Mutating an antibody Fv against 5-formyltetrahydrofolate cyclo-ligase

The target is 5-formyltetrahydrofolate cyclo-ligase from Lachnospiraceae, possibly just one domain of it.

Target (residues written without a prefix): MRRDRAALTPEVRQTWSNTIFKKVISHPLYRHAGEIYCYVSFGEEVSTGGLISYSLKMGKKVAVPKIIVNNGTKMKMEFYYIDSMEELQEGYYGIMEPPAKIKACGKDVLVIMPGVAFDIQCNRIGYGKGFYDSYLSVHPDYRRIALAYGMQCLKSIPAGGHDIRPEIIITEEENYIC

Starting Fv (heavy chain H:, light chain L:, each numbered sequentially): VH: QVQLQESGPGLVKPSETLSLTCTVSGGSISIGNAFWGWIRQPPGKGLEWIGSIYYSGRANYNPSLKSRVTISVDTSKNQFSLKMNSMTAADTAVYYCARSTMDGISGYGGPDIIGFDYWGQGTLVTVSS VL: QSALTQPPSVSGAPGQRVAISCTGSSAIIGEFVPVHWYQQLPRTAPKLLIYGDSNRPSGVPDRFSGSQSGTSASLVITGLQPEDEADYFCQSYDVIQYKHVFGTGTKVTVL

Modelled complex:
Amino acid sequence: MRRDRAALTPEVRQTWSNTIFKKVISHPLYRHAGEIYCYVSFGEEVSTGGLISYSLKMGKKVAVPKIIVNNGTKMKMEFYYIDSMEELQEGYYGIMEPPAKIKACGKDVLVIMPGVAFDIQCNRIGYGKGFYDSYLSVHPDYRRIALAYGMQCLKSIPAGGHDIRPEIIITEEENYIC
Amino acid sequence: QVQLQESGPGLVKPSETLSLTCTVSGGSISIGNAFWGWIRQPPGKGLEWIGSIYYSGRANYNPSLKSRVTISVDTSKNQFSLKMNSMTAADTAVYYCARSTMDGISGYGGPDIIGFDYWGQGTLVTVSS
Amino acid sequence: QSALTQPPSVSGAPGQRVAISCTGSSAIIGEFVPVHWYQQLPRTAPKLLIYGDSNRPSGVPDRFSGSQSGTSASLVITGLQPEDEADYFCQSYDVIQYKHVFGTGTKVTVL
């Protein structure tokens, strides 16, 4: 699956990501949310730079993830507010992360999740570490949209007992209501 | 099959700057899930990561070396390079270029990290007057 | 000096089992940081042997296996063969200093 995404040309990836962006900003879940917690796209992921910048421009509070070592012993993912993409710094495995200034924990929150592989019932392939599953398990009231390319949708995936499902998966083609 | 090849001088005088280039063949350097790294090994000793670069030009460095290291990428030539200032005898080592890959950074299920899966043959750099 | 510690050497007769430990702090070996292993034959570049704690790349014999528990990882070679005589390095990532870290290395000698 990841190898298939890596085969996309940058031009196709940008075109499809722009289509997804337009769908997200017009969706009721996005329009009603006061706070957007969004992944910072890396490599072959659906691009989120535009969505983050647009959300800030529209006056929404925006937070992005950072991997934290809690009490020096356990890693977890937390979201931190940003005022611009220029605040991001290299962190966990060289990825861009926010400064750990103000931890986000709000109301009326929409979480924008990255997708890898999923089925029409919104089951997802887990990668074992489960940062998003762990984060969302303690935030059941947060709304959830996953972004993926249509090619990442499979006919059937074995359901994981601990996987947190998005409410909708938005692709450049179809949307999948969960 | 992706192949990496180091090139550059094998001898550097103390206080001078080392400049090495890694040429990537059998695949593109512009891969969205790859970091392109430099790793060195003093004779008879272990491996030390120097730094890595993403094809966009964004580099990250071993904090112990960051003040004197620059890594750059030239996607048009399918190459990335190492520049290390103020060389001393302690910097005598075999220098390797290598590729590491990982899944999406956003931690979707956690990163699927492959490690350094392709290495160049290595080039010995001796620092001597 | 490396924050990932390995025994300097281990040895075994052909057919025997050897194990190589790799020990570090919780910031370097832990639940969310996989350990990789490399084999370095004399005068050659390291070769990825085990990734993601326990996965073998294509072409690596199943007599090589890896595992991680707590702040320690282990590489096990069963059915030791003469061609396994090499240096072995573990590798992980320091999540506080944001750097890749290689272990001190273990020479495996086949008796």

The structures and the effect of every sequence change are inferred from computation, not measured.

1. L:V33->A shortens a CDR-L1 side chain that rests against M75, in a target strand. The predicted effect on binding, judged against the starting design, is a reduction. Alanine loses M75 and only grazes Y93. In the heavy chain, H:I105 comes off F42 and I95, although H:M102 picks up I95. The valine probably supplies a nonpolar contact that helps seat the whole Fv, and it stays.

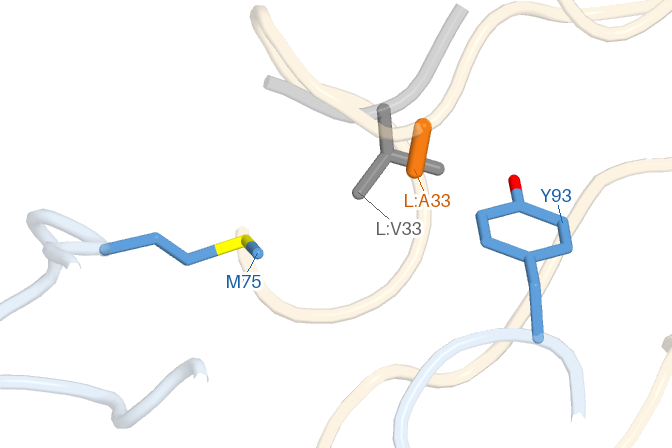
L:V33->A near target M75 and Y93, with the old side chain gray, the new one orange and target residues blue. In every panel, a dashed line is a polar contact in that particular model; some don't hold up in repeat predictions, and the text doesn't count them.

2. H:F35->V removes a CDR-H1 ring that lies against F42, in a target loop. If this mutation were made, binding would probably be about the same. Valine makes no lasting contact, and H:Y54 also leaves F42, while H:I105 gains Y93. The ring seems dispensable in this background, perhaps because CDR-H3 also covers F42. The running best is unchanged.

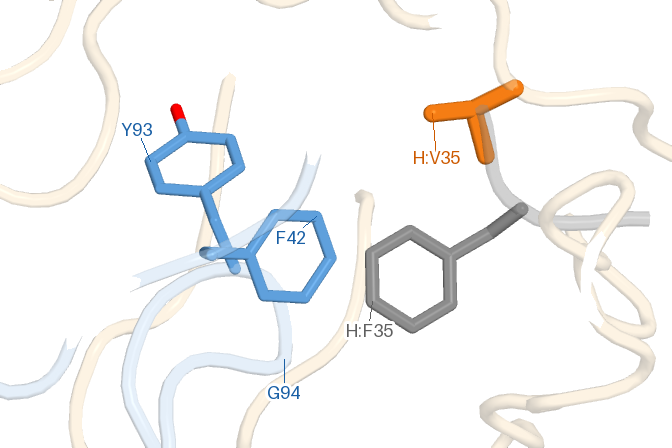
H:F35->V with target F42, Y93 and G94.

3. H:I105->V trims a CDR-H3 residue that touches F42 and I95. With it included, the binder is expected to track the running best closely. Valine keeps both partners and adds a backbone hydrogen bond to E45. The smaller branched side chain apparently does the same job, and the mutation is not carried forward.

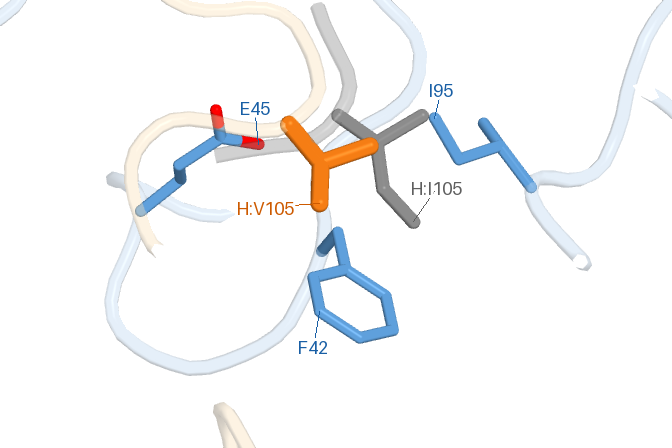
H:I105->V with target F42, E45 and I95.

4. H:Y108->Q + H:I113->L + L:S26->N + L:F32->M alters CDR-H3 and CDR-L1 together. H:Y108 sits against P114, G115 and R124, and H:I113 against Y93. L:S26 touches T73 and hydrogen-bonds to the G72 backbone. L:F32 contacts M75, K129 and F131, and its backbone bonds to Y92. This mutant is predicted to bind far more loosely than the running best. It cannot be placed reliably on the target, so there are no new contacts to read. Losing the aromatic rings is a plausible cause, but no single mutation can be blamed. All are dropped.

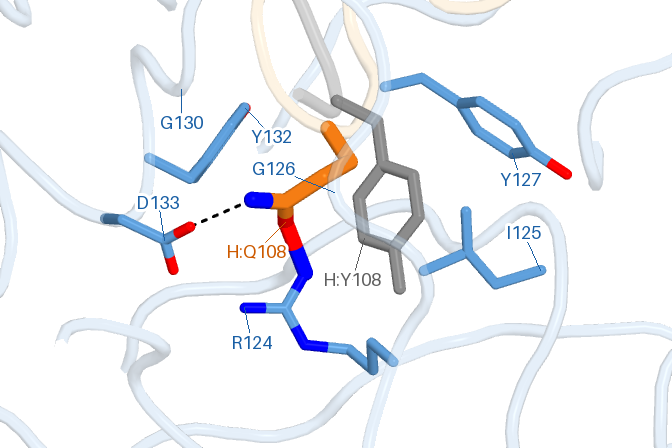
H:Y108->Q, one of this mutant's changes, among target residues including R124, Y127 and Y132.

5. H:G104->N adds a side chain where CDR-H3 only brushes E44 and E45. Predicted binding is preserved. Asparagine hydrogen-bonds to R5 and touches V116, and H:D103 is no longer close to the like charge of E44. All that looks favorable, so the contacts do not explain the lack of gain. Glycine stays.

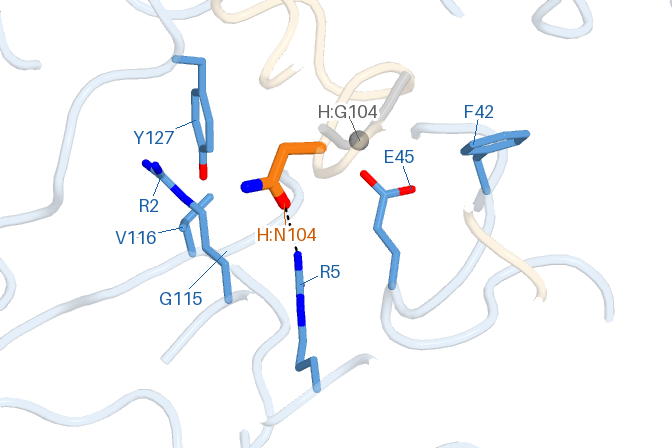
H:G104->N with nearby target residues including R5, E45 and V116.

6. H:A59->R puts a long, positive side chain at a CDR-H2 position in marginal contact with E90. Swapped into the running best, it impairs predicted binding. The arginine forms no salt bridge and still hardly reaches E90. Meanwhile H:R58 loses its hydrogen bond to the G94 backbone, and H:D103 moves away from E44 but loses its salt bridge to R5. The mutation seems to disturb existing contacts without adding its own, and it is discarded.

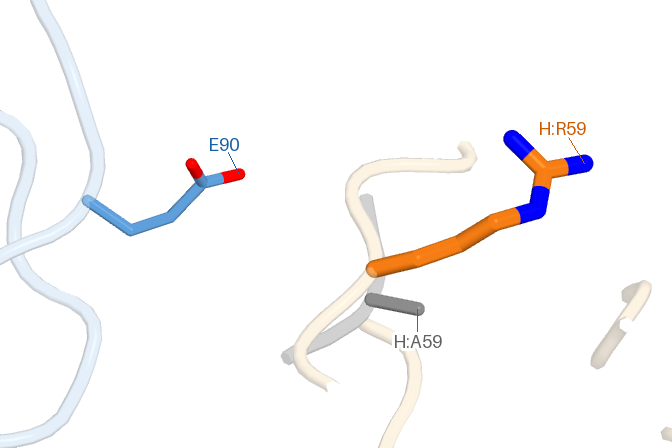
H:A59->R beside target E90.

7. H:M102->L changes a CDR-H3 residue that touches F42 and Y93. Judged against the running best, the computed effect is neutral. Leucine holds both rings and adds I95, while the salt bridge from H:D103 to R5 goes. Either nonpolar side chain appears to suit this greasy patch, and methionine remains.

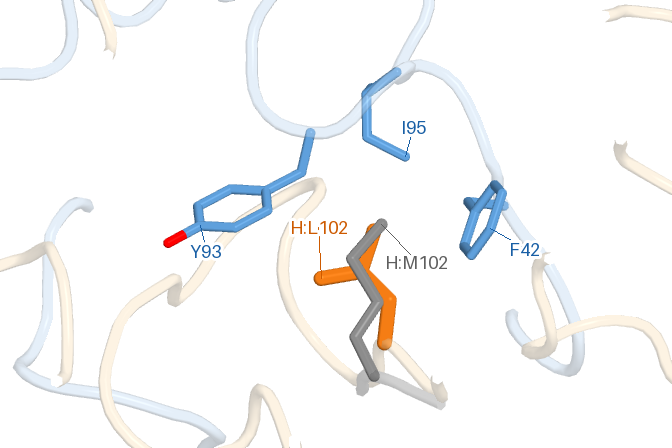
H:M102->L with target F42, Y93 and I95.

8. H:S106->D replaces a CDR-H3 serine that touches Y39 and hydrogen-bonds to E45. With this change, binding would probably be compromised. The aspartate presses against E45, putting negative charges side by side. H:I105 loses F42 and I95, and H:D103 loses R5, though H:M102 gains I95. Repulsion likely shifts the loop out of position, so serine is retained.

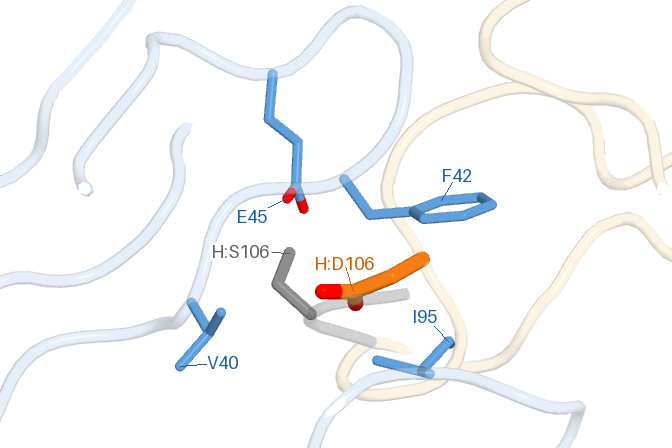
H:S106->D near target V40, F42, E45 and I95, with the old binder laid onto the new pose.

9. L:V95->G strips the side chain from a CDR-L3 residue nestled against V69, M75 and Y92. With it, the binder is predicted to outbind the running best. Glycine only skims V69 and Y92, but L:E31 gains a salt bridge to K74 and L:I96 reaches N70. The hydrogen bonds from L:F32 to Y92 and from L:Y93 to G91 disappear. The light-chain loops may be resettling into the freed space, although this trade does not clearly explain the gain. The mutant becomes the running best.

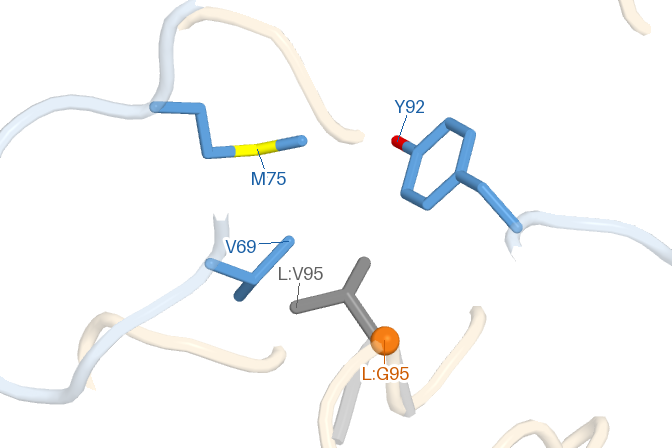
L:V95->G with target V69, M75 and Y92.

10. H:R58->Y replaces a CDR-H2 arginine that touches M96, forms a salt bridge with E90 and hydrogen-bonds to the G94 backbone. The modelled binder is far looser than the running best, and no trustworthy bound arrangement emerges. Tyrosine cannot supply the charge pairing, which may matter in this background, but there are no contacts to check that against. The running best keeps its arginine.

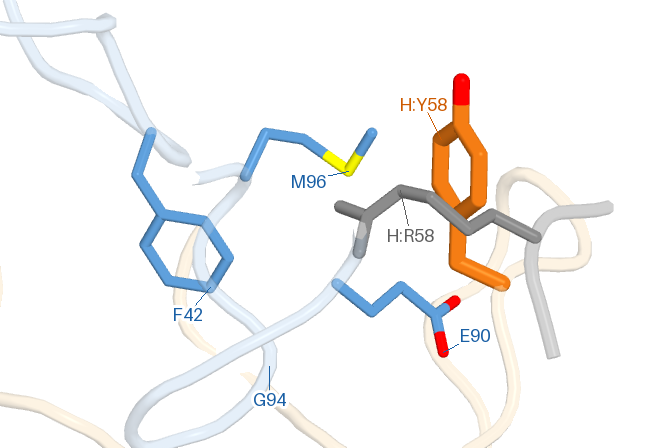
H:R58->Y with target F42, E90, G94 and M96.

11. H:R58->Y + H:S106->G + H:P111->G + L:G95->V repeats the tyrosine, adds two glycines to CDR-H3 and restores the light-chain valine. Beforehand, H:R58 engages E90, G94 and M96, H:S106 bonds to E45, H:P111 has no stable partner, and L:G95 skims V69 and Y92. Predicted binding is enhanced, and the whole set is carried forward. H:Y58 lies against F42 and G94, keeping the hydrogen bond to the G94 backbone. H:G106 bonds to E45 through its own backbone, H:G111 grazes V116 and Y127, and L:V95 fits against I67, M75 and Y92. H:G32 and H:N33 now meet A6, and H:Y54 reaches G43, while the K74 and N70 contacts vanish. A more flexible CDR-H3 may allow a fit that accommodates the tyrosine, but no one mutation can take the credit. Comparison with mutant 10 shows how strongly a substitution can depend on its company.

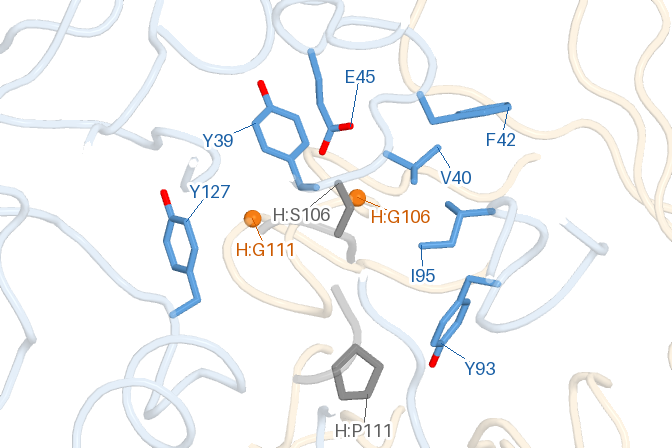
H:S106->G + H:P111->G with target residues including F42, E45, Y93 and Y127.

12. H:I105->L moves the branch point of a residue that now touches F42, Y93 and I95 and bonds to E45 through its backbone. Swapped into the running best, it boosts predicted binding and is kept. Leucine contacts just Y93 and I95, and H:Y55 loses a hydrogen bond to R13. Since contacts are lost, they do not account for the gain. Leucine's shape may simply fit this nonpolar spot with less strain.

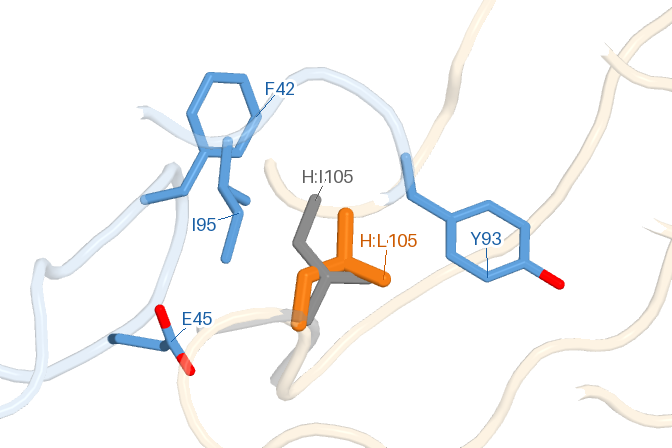
H:I105->L with target F42, E45, Y93 and I95.

13. H:L105->Y puts a large ring where leucine meets Y93 and I95. Its predicted effect, relative to the running best, is a reduction in binding. Tyrosine keeps I95 and regains the backbone bond to E45, but leaves Y93. Also lost are the salt bridge from L:D53 to K129 and the contacts of H:D103 with E44 and L:V95 with I67. With isoleucine, valine and leucine all accommodated, this site seems to prefer a compact aliphatic group. Leucine stays.

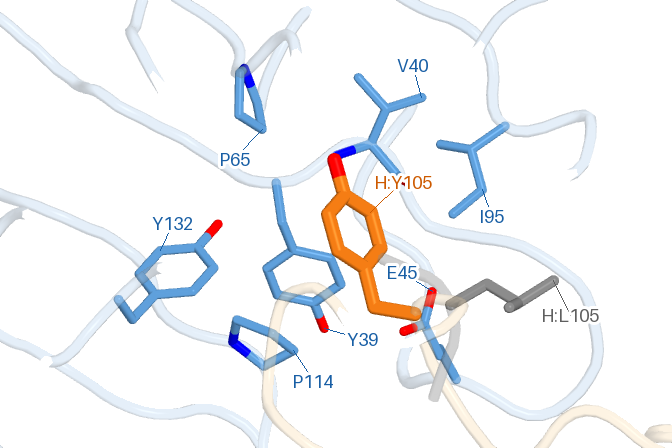
H:L105->Y with target residues including Y39, E45, P65 and I95.

14. H:F35->L returns to the CDR-H1 ring resting on F42. If this swap were made, binding would probably suffer. Leucine still touches F42, and H:L105 now does too. H:Y55 gains R13 and H:Y58 gains M96, while H:D103 loses E44 and L:V95 loses I67. These shifts give no clear explanation. Valine was tolerated here earlier, so any preference for phenylalanine may depend on the newer background. The mutation is dropped.

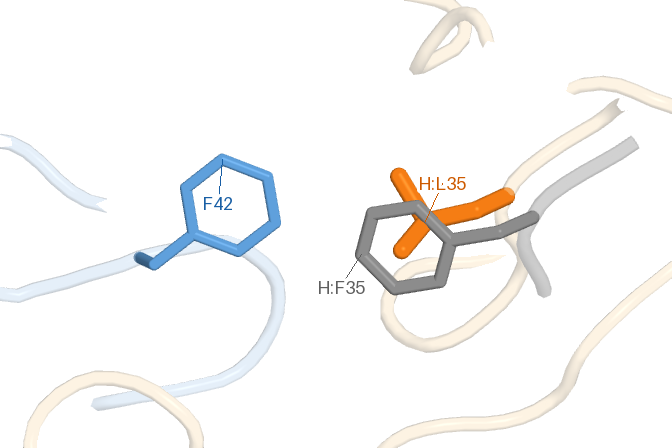
H:F35->L against target F42.

15. H:I113->V shortens a CDR-H3 side chain that leans on Y93. With it included, the binder is expected to underperform the running best. Valine still reaches Y93, and the heavy chain gains contacts with R13, E44 and M96. However, H:D103 leaves E44, L:V95 leaves I67, and L:Y98 loses its hydrogen bond to K66. The fuller isoleucine may help position both chains around Y93, and it is retained.

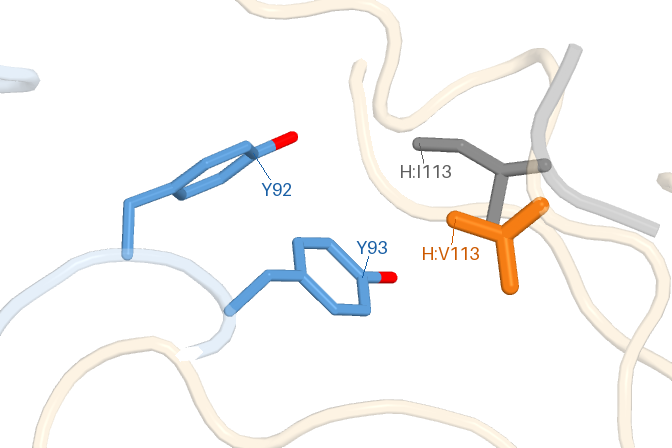
H:I113->V with target Y92 and Y93.

16. L:V95->Y enlarges the CDR-L3 residue tucked against I67, M75 and Y92. The prediction is a binder far looser than the running best. Tyrosine keeps M75 and Y92 and trades I67 for V69. Around it, L:I96 loses V69, L:Y98 loses its bond to K66, and H:N60 stops resting on E90. Glycine and valine have both served here, so the ring is probably too bulky and displaces its neighbors. Valine stays.

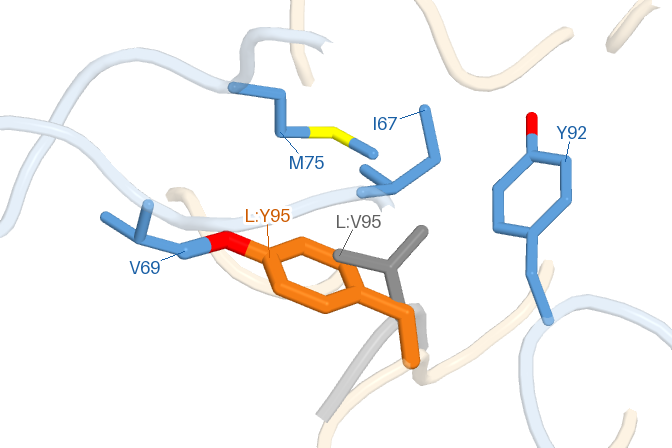
L:V95->Y with target I67, V69, M75 and Y92.

The best design overall is mutant 12, predicted to bind far better than the starting Fv. It carries H:R58->Y + H:I105->L + H:S106->G + H:P111->G, with L:V95 back as it began.

Final design: VH: QVQLQESGPGLVKPSETLSLTCTVSGGSISIGNAFWGWIRQPPGKGLEWIGSIYYSGYANYNPSLKSRVTISVDTSKNQFSLKMNSMTAADTAVYYCARSTMDGLGGYGGGDIIGFDYWGQGTLVTVSS VL: QSALTQPPSVSGAPGQRVAISCTGSSAIIGEFVPVHWYQQLPRTAPKLLIYGDSNRPSGVPDRFSGSQSGTSASLVITGLQPEDEADYFCQSYDVIQYKHVFGTGTKVTVL

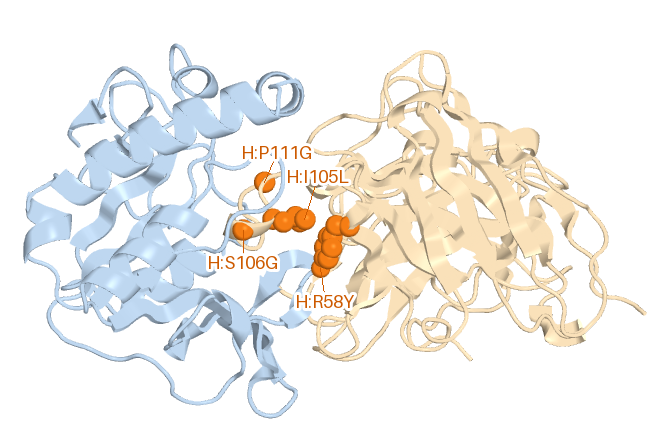
The whole final complex, with the target pale blue, the binder pale orange and side chains that differ from the start as orange spheres.

The predictions favor a binder that surrounds target Y92, Y93 and I95 with nonpolar and aromatic side chains. H:M102, H:L105, H:I113, L:Y93 and L:H100 gather around Y93, with leucine favored at H:105 and isoleucine at H:113. In the final model, H:Y108 contacts a patch including I67, M77, Y92, I95 and F131 and hydrogen-bonds to P65 and E97, though it was never mutated alone. Target F42 is covered by the rings of H:F35, H:Y54 and H:Y58. That last tyrosine is favored only as part of the set that brought glycines to H:106 and H:111. Near M75, the predictions favor valine over alanine at L:33, and a small residue at L:95.

Polar contacts complete the modelled interface: H:D112 with R2, L:D53 with K129, H:N60 with E90, L:Y98 with K66, and the CDR-H3 backbone with E44 and E45. The predictions disfavor an acid at H:106 beside E45, arginine at H:59, and tyrosine at H:105 or L:95. Extra contacts alone do not reliably improve predicted binding, so judge each side chain by its fit in the current background and by what its neighbors lose.